How does a binder grip a surface that mixes exposed aromatic rings, a glycine- and proline-rich loop, and scattered charges? That is the problem posed by this site on an RpfG family response regulator, a c-di-GMP phosphodiesterase from Rhizobium.

The target sequence is: MSKEHSEQPVVLVVEDEYLLAFDLADSLGDRDLIVLGPAPTIAQALSLIAETDEIDCAILDVSIKGEMVFPVAEALSERGIPFVFTTGYEKSVFGERFSDIEVYSKPLDIERVTTEISTLAHDHCVKRGHA

The starting binder, a nanobody, is: EVQLVESGGGLVQPGGSLRLSCAASGFTLSDDLMSWVRQAPGKGLEWVATIIDDEEYIDYVDSVQGRFTISRDNAKKSLYLQMNSLRAEDTAVYYCARFPLTKDSDEDTEYKRGQGTLVTVSS

Backbone model:
């Protein structure tokens, strides 16, 4: 029996452009969200996912150090964690697997991205508080 | 209060070396991401180097790879940047920055950075 409405949602940021990651983190923090990361590699992102029980949403750069972020997306999907992609690539890179995932093109509208993330993160945070 | 204070900047000739330090207070260096960023005169910020945890992950921007070494000493609450083979294009104000990696409901989610230390590479 806990009142979970005071918990801050947790957002994972997977991004190898550190200054962009810092700008995202500042905007997310202004919205009362806890930032996990930034994780600059697929390996670091997977490690954080494995070690952290409470992740409510994620922002995934499609290409991390020249590799596609899809293993991270798969791990998040397995845990039912919502996420969005950011990219400089065309949407066709994703194929059918992630066709229903929101994709934001770089250069990012930081406020728009973090508004969507705040909604997704809060919705997930409420659901895990009721479980 | 979390504070980061950079030092070690100065005037040096091309090919020279400098060692920058960042003294941290108000928290314990441990499970966090720390970076050096720089701003050349009239330009925007550029990321330089990142170290995560106890050197589990270290990364550099291509232009400094092989010349700069990032390190940390958690007992001394310090981050370092050893800069060798300095070039004119390395002239900038250098800042250290910190992000906590572990979830902490009381922790500030924005990165923290110091006021910077000026490095001038000139003949």
């Amino acid at each position: 029996m806990s009142k979970e409405h005071s918990e801050q949602p947790v957002v994972l940021v997977v991004e190898d452009e550190y200054l962009l990651a810092f700008d995202l983190a500042d905007s997310l923090g202004d919205r009362d969200l806890i930032v996990l990361g930034p994780a600059p590699t697929i390996a670091q992102a997977l490690s954080l996912i494995a070690e952290t029980d409470e992740i409510d949403c994620a922002i995934l750069d499609v290409s991390i150090k020249g590799e596609m972020v899809f293993p991270v997306a798969e791990a998040l999907s397995e845990r039912g964690i919502p996420f969005v992609f950011t990219t400089g690539y065309e949407k066709s890179v994703f194929g059918e697997r992630f066709s229903d995932i929101e994709v934001y093109s770089k250069p990012l509208d930081i406020e728009r991205v973090t508004t969507e993330i705040s909604t997704l993160a809060h919705d997930h945070c409420v659901k895990r508080g009721h479980a | 209060e979390v504070q980061l204070v950079e030092s070690g900047g100065g005037l040096v000739q091309p090919g020279g070396s400098l060692r920058l330090s960042c003294a941290a207070s108000g928290f314990t260096l441990s499970d966090d991401l720390m970076s050096w960023v720089r701003q050349a005169p009239g330009k925007g910020l550029e990321w330089v180097a990142t170290i995560i945890d106890d050197e589990e992950y270290i990364d550099y921007v291509d232009s400094v790879q092989g010349r700069f070494t990032i390190s940390r000493d958690n007992a001394k609450k310090s981050l370092y940047l050893q800069m060798n083979s300095l070039r004119a294009e390395d002239t900038a104000v250098y800042y250290c920055a910190r992000f906590p990696l572990t979830k902490d409901s009381d922790e500030d989610t924005e990165y923290k950075r110091g006021q910077g230390t000026l490095v001038t590479v000139s003949s």

All structures and binding effects here are computed, and none is measured. Numbering runs sequentially along each chain rather than by an antibody scheme, and residues belong to the binder unless marked as the target's.

The first mutant changes proline 100 to arginine, leucine 101 to glutamine and glutamate 110 to serine, all in CDR3, and its affinity is estimated to be higher than the starting design's. Gln101 still rests against target Gly37 and adds a hydrogen bond to the backbone of target Pro38. Ser110 removes a negative charge from beside target Asp26, while position 100 remains peripheral. Either the new bond or the relieved repulsion could explain the gain. This mutant becomes the parent sequence.

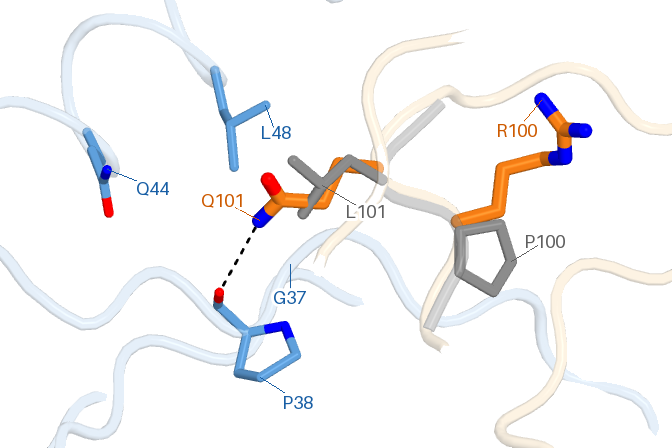
Leucine 101 to glutamine and proline 100 to arginine near target Gly37 and Pro38, with old side chains gray, new ones orange and target residues blue. Dashes in these pictures mark polar contacts in a single prediction; only those that persist from model to model count as bonds in the text.

The model suggests that isoleucine 52 to tryptophan lowers affinity. In CDR2, the larger ring extends contact from target Pro40 to target Pro38, Ala39 and Gln44, but Tyr57 and Gln101 each lose a hydrogen bond. The bulk may disturb its neighbours, and Ile52 stays.

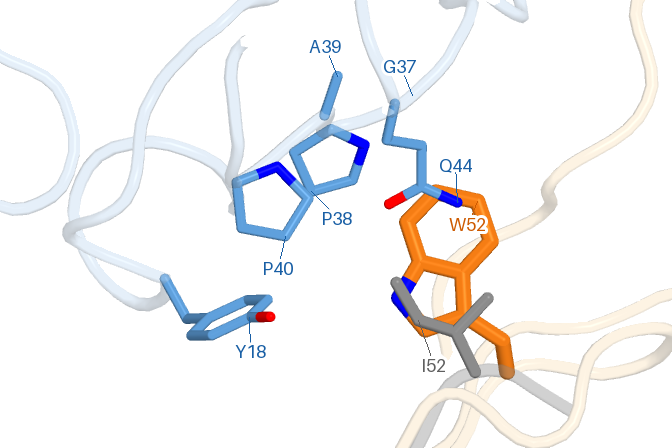
Isoleucine 52 to tryptophan, with target Pro38, Ala39, Pro40 and Gln44.

With tyrosine 111 to isoleucine applied, predicted binding is maintained. This CDR3 position gives up target Asp26 but still leans on target Phe22, suggesting that the hydrophobic contact is the useful one. The parent sequence keeps tyrosine.

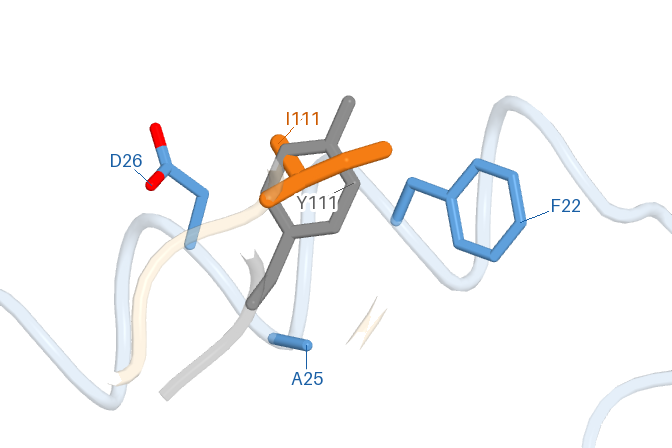
Tyrosine 111 to isoleucine, beside target Phe22 and Asp26.

Combining glutamate 55 to lysine, aspartate 59 to tyrosine and tyrosine 111 to valine appears highly detrimental to modelled binding. In CDR2, position 55 leaves target Gln44, and position 59 trades its salt bridge with target Lys65 for contact with target Thr41 and Gln44. Val111 meets target Phe22 and Ala25, and the whole binder shifts. The lost bridge is one plausible cause among several, and none of these mutations is kept.

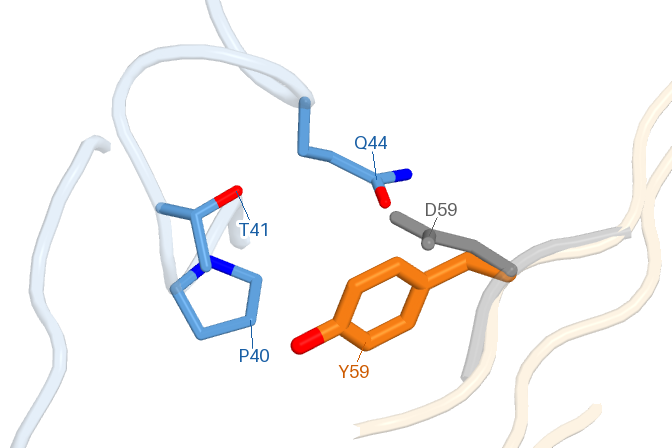
Aspartate 59 to tyrosine near target Thr41 and Gln44, with the old binder laid onto the new pose.

Should the binder carry threonine 50 to aspartate, its affinity is expected to fall. Thr50 in CDR2 sits against target Tyr18, whereas aspartate finds no lasting partner. A carboxylate is costly to strip of water and probably suits this aromatic neighbour poorly. Threonine remains.

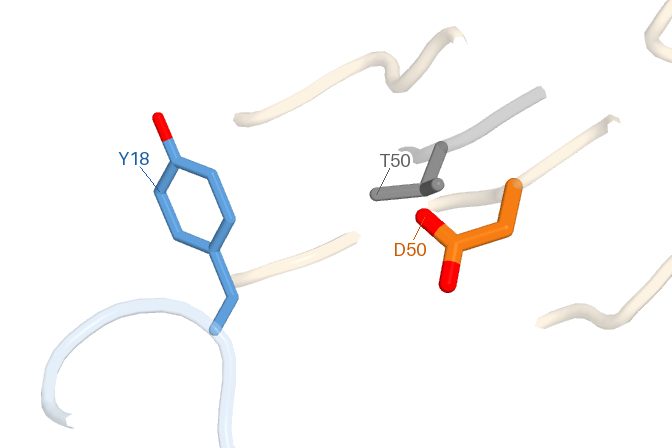
Threonine 50 to aspartate, beside target Tyr18.

Compared with the parent sequence, tyrosine 111 to tryptophan produces about equivalent computed binding. The indole keeps contact with target Phe22 and Asp26 and donates a hydrogen bond to the latter. That bond may merely replace one to water, and the mutation is not adopted.

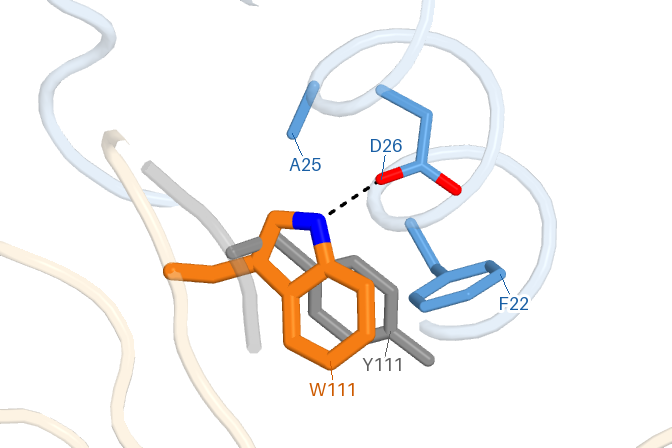
Tyrosine 111 to tryptophan, with target Phe22 and Asp26.

The aspartate 31 to lysine mutant has an estimated affinity above that of the parent sequence. Asp31 in CDR1 has no stable partner, but the longer, positive lysine forms a salt bridge with target Glu51, the likely source of the gain. Arg100 also settles against target Ile34, and Lys103 against target Glu54. Lys31 joins the parent sequence.

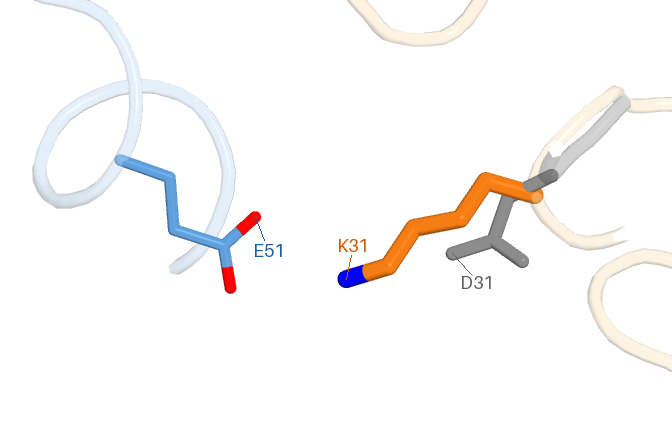
Aspartate 31 to lysine, with target Glu51.

The model suggests that aspartate 59 to threonine, serine 110 to arginine and tyrosine 111 to threonine together leave affinity far lower. In the current parent sequence, Ser110 hydrogen-bonds to the backbone of target Val35. Arginine instead pairs with target Asp26 and Asp30, while Thr59 loses the bridge to target Lys65 and Thr111 retains only target Phe22. The binder moves, so new salt bridges apparently need not repay a disturbed fit. The parent sequence stands.

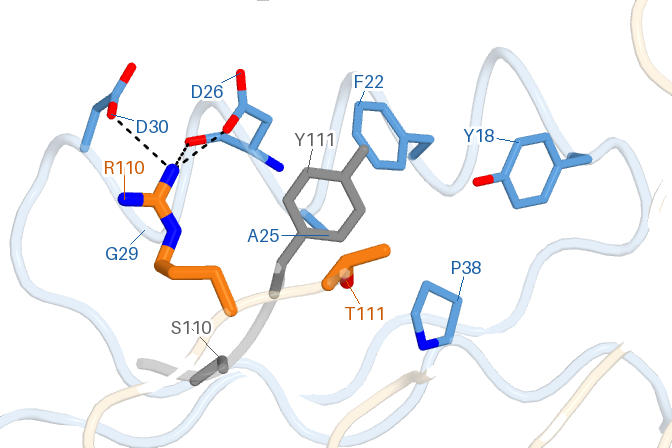
Serine 110 to arginine and tyrosine 111 to threonine, with target Phe22, Asp26 and Asp30.

With glutamate 56 to glycine applied, binding is predicted to hold about steady. Neither residue engages the target from this CDR2 position, which probably explains the indifference. Glu56 is retained.

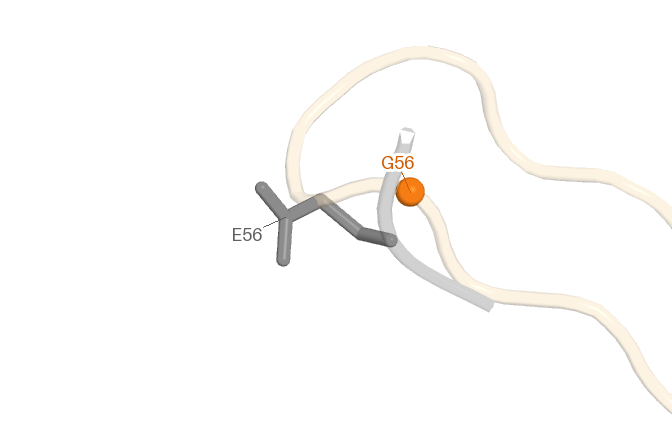
Glutamate 56 to glycine, with no target residue near enough to draw.

Mutating serine 35 to aspartate, phenylalanine 99 to asparagine and serine 110 to arginine appears severely detrimental to computed binding. In the parent sequence, Phe99 of CDR3 covers a patch around target Phe22 and Pro38, Ser35 of CDR1 grazes target Phe22, and Ser110 holds target Val35. The mutant cannot be placed reliably, so its contacts are unknown, although polar groups would plausibly suit that nonpolar patch poorly. It is set aside.

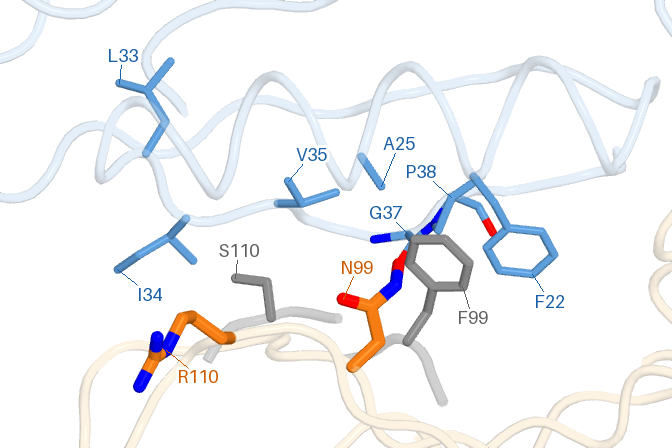
Phenylalanine 99 to asparagine and serine 110 to arginine, with target Phe22, Val35 and Pro38.

Should the binder carry tyrosine 57 to glutamate, its predicted affinity falls sharply. The CDR2 tyrosine lies across target Pro40 and Thr41 and hydrogen-bonds to target Lys65. Glutamate only brushes target Thr41 and Gln44, and the Lys31 salt bridge also disappears. Charge seems a poor substitute for this ring, so Tyr57 stays.

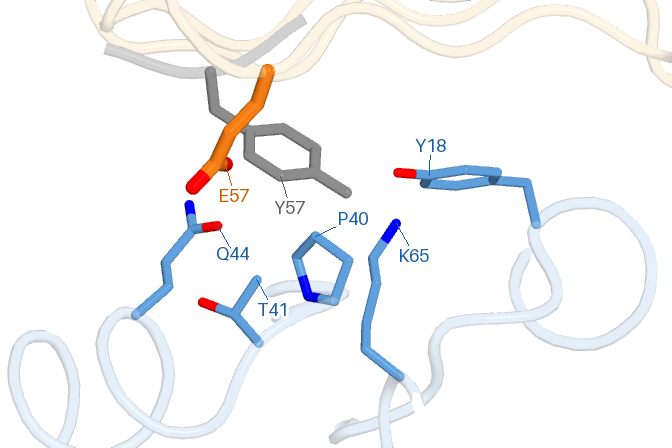
Tyrosine 57 to glutamate, with target Pro40, Thr41 and Lys65.

Relative to the parent sequence, serine 110 to glycine produces looser modelled binding. The hydrogen bond to target Val35 goes, as does one from Gln101 to the backbone of target Gly37. Glycine lacks the hydroxyl and may also make CDR3 more flexible. Serine is kept.

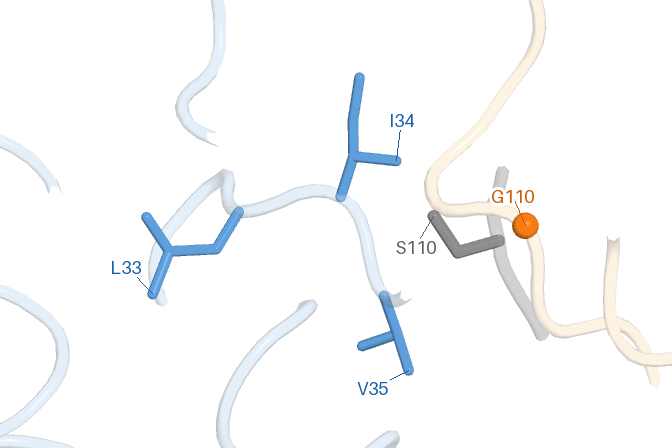
Serine 110 to glycine, near target Ile34 and Val35.

For the mutant combining lysine 31 to alanine, leucine 33 to isoleucine and glutamine 101 to leucine, affinity is estimated to be far below that of the parent sequence. Ile33 in CDR1 keeps target Pro38 and adds target Gly37. However, Ala31 cannot pair with target Glu51, and Leu101 loses the hydrogen bonds to the backbone of target Gly37 and Pro38. Ser110 also releases target Val35. The polar losses probably dominate, though their shares cannot be separated, and all three mutations are dropped.

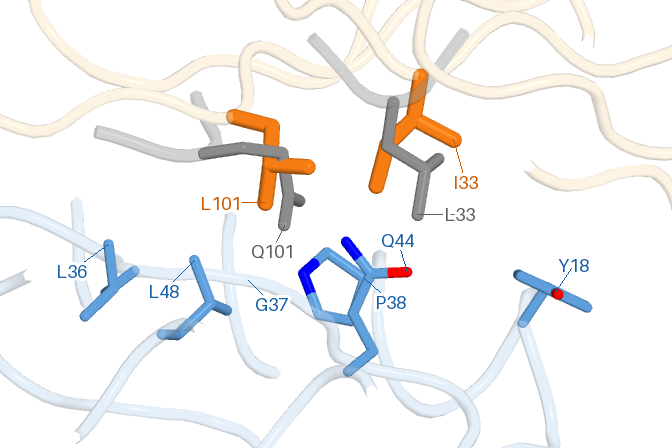
Glutamine 101 to leucine and leucine 33 to isoleucine, with target Gly37 and Pro38.

The model suggests that phenylalanine 99 to isoleucine leaves affinity higher than before. Isoleucine retains target Phe22 and Pro38 while giving up target Ala21, Ala25 and Gly37. Meanwhile, Leu33 moves from target Pro38 to target Tyr18 and Phe22, and Ser35 closes on target Phe22. A smaller hydrophobic side chain may let CDR1 fit better against these rings. Ile99 enters the parent sequence.

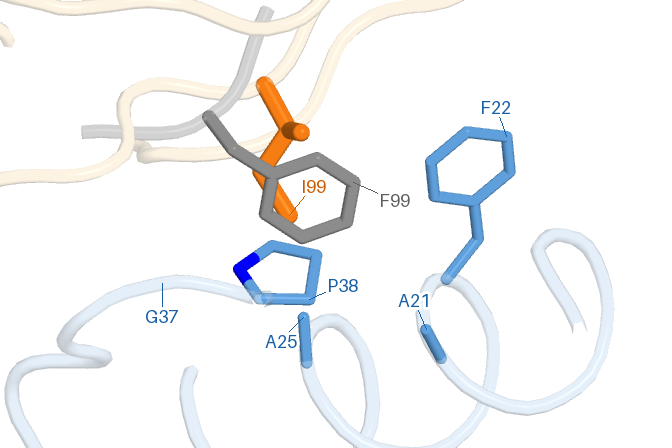
Phenylalanine 99 to isoleucine, with target Phe22, Ala25 and Pro38.

With lysine 103 to leucine applied, predicted binding is reduced. This CDR3 position still touches target Val10 and exchanges target Thr52 for target Leu36, but the salt bridge with target Glu54 is gone. Lysine seems to serve through both its hydrocarbon stem and its charged tip, and it stays.

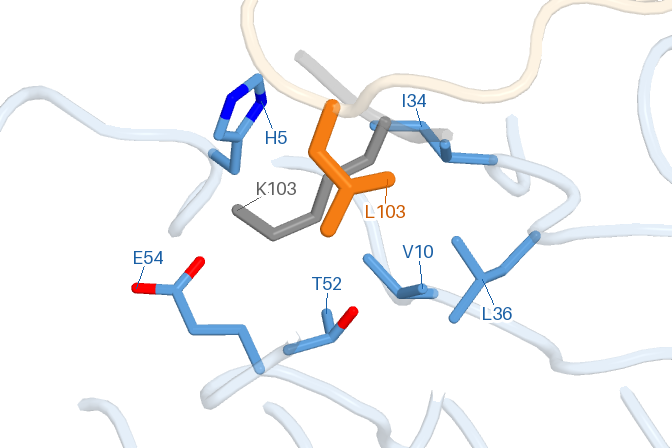
Lysine 103 to leucine, with target Val10, Leu36, Thr52 and Glu54.

Threonine 102 to serine appears strongly detrimental to modelled binding. Thr102 only skims target Val35, Leu36 and Leu48; serine skims target Leu36 alone, and Ile52 loses target Gln44. These contacts do not explain so large an effect, though the branched side chain might help shape CDR3. Threonine is retained.

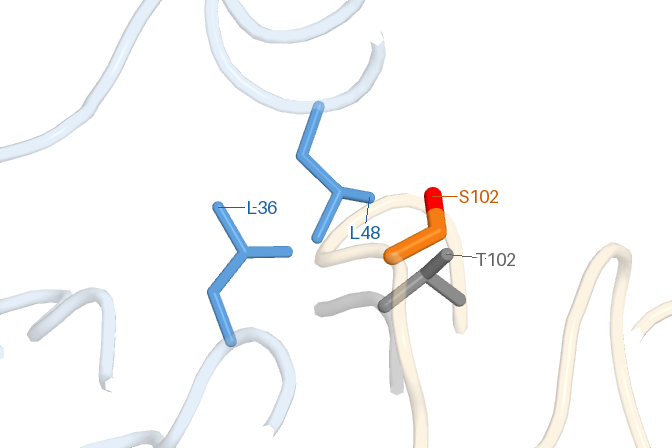
Threonine 102 to serine, near target Leu36 and Leu48.

The best design therefore carries aspartate 31 to lysine, phenylalanine 99 to isoleucine, proline 100 to arginine, leucine 101 to glutamine and glutamate 110 to serine. It is predicted to bind far better than the starting design, with a confidently modelled interface.

Its sequence is: EVQLVESGGGLVQPGGSLRLSCAASGFTLSKDLMSWVRQAPGKGLEWVATIIDDEEYIDYVDSVQGRFTISRDNAKKSLYLQMNSLRAEDTAVYYCARIRQTKDSDEDTSYKRGQGTLVTVSS

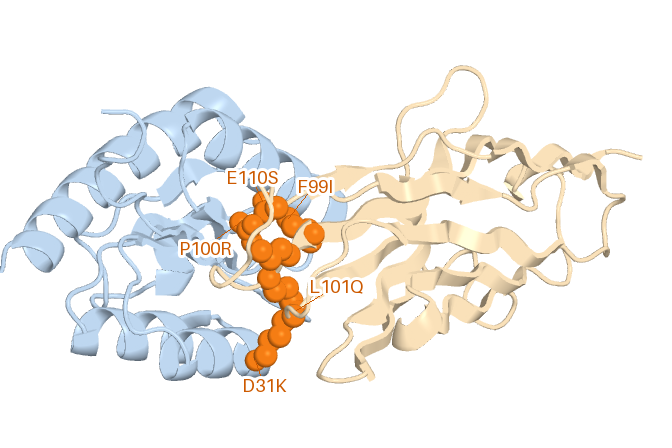
The final complex, with the target pale blue, the binder pale orange and side chains that differ from the start as orange spheres.

Against this target, the predictions favor a closely fitted, largely nonpolar centre. Leu33, Ser35, Thr50, Ile99 and the framework residues Val37 and Trp47 surround target Tyr18, Leu19 and Phe22, while Ile52 and the ring of Tyr57 cover target Pro40. Position 111 accepts tyrosine, tryptophan or isoleucine against target Phe22.

Around that centre, they favor matched polar partners: lysines at 31 and 103 for target Glu51 and Glu54, and probably Asp59 for target Lys65 and Gln101 for the target's loop backbone, although those two are varied only alongside other mutations. Thr102 and Ser110 are preferred to smaller residues, even though neither is a steady contact in the final complex. The predictions disfavor acids at 50 and 57, tryptophan's bulk at 52, and giving up the salt bridge at 103 for nonpolar contact alone.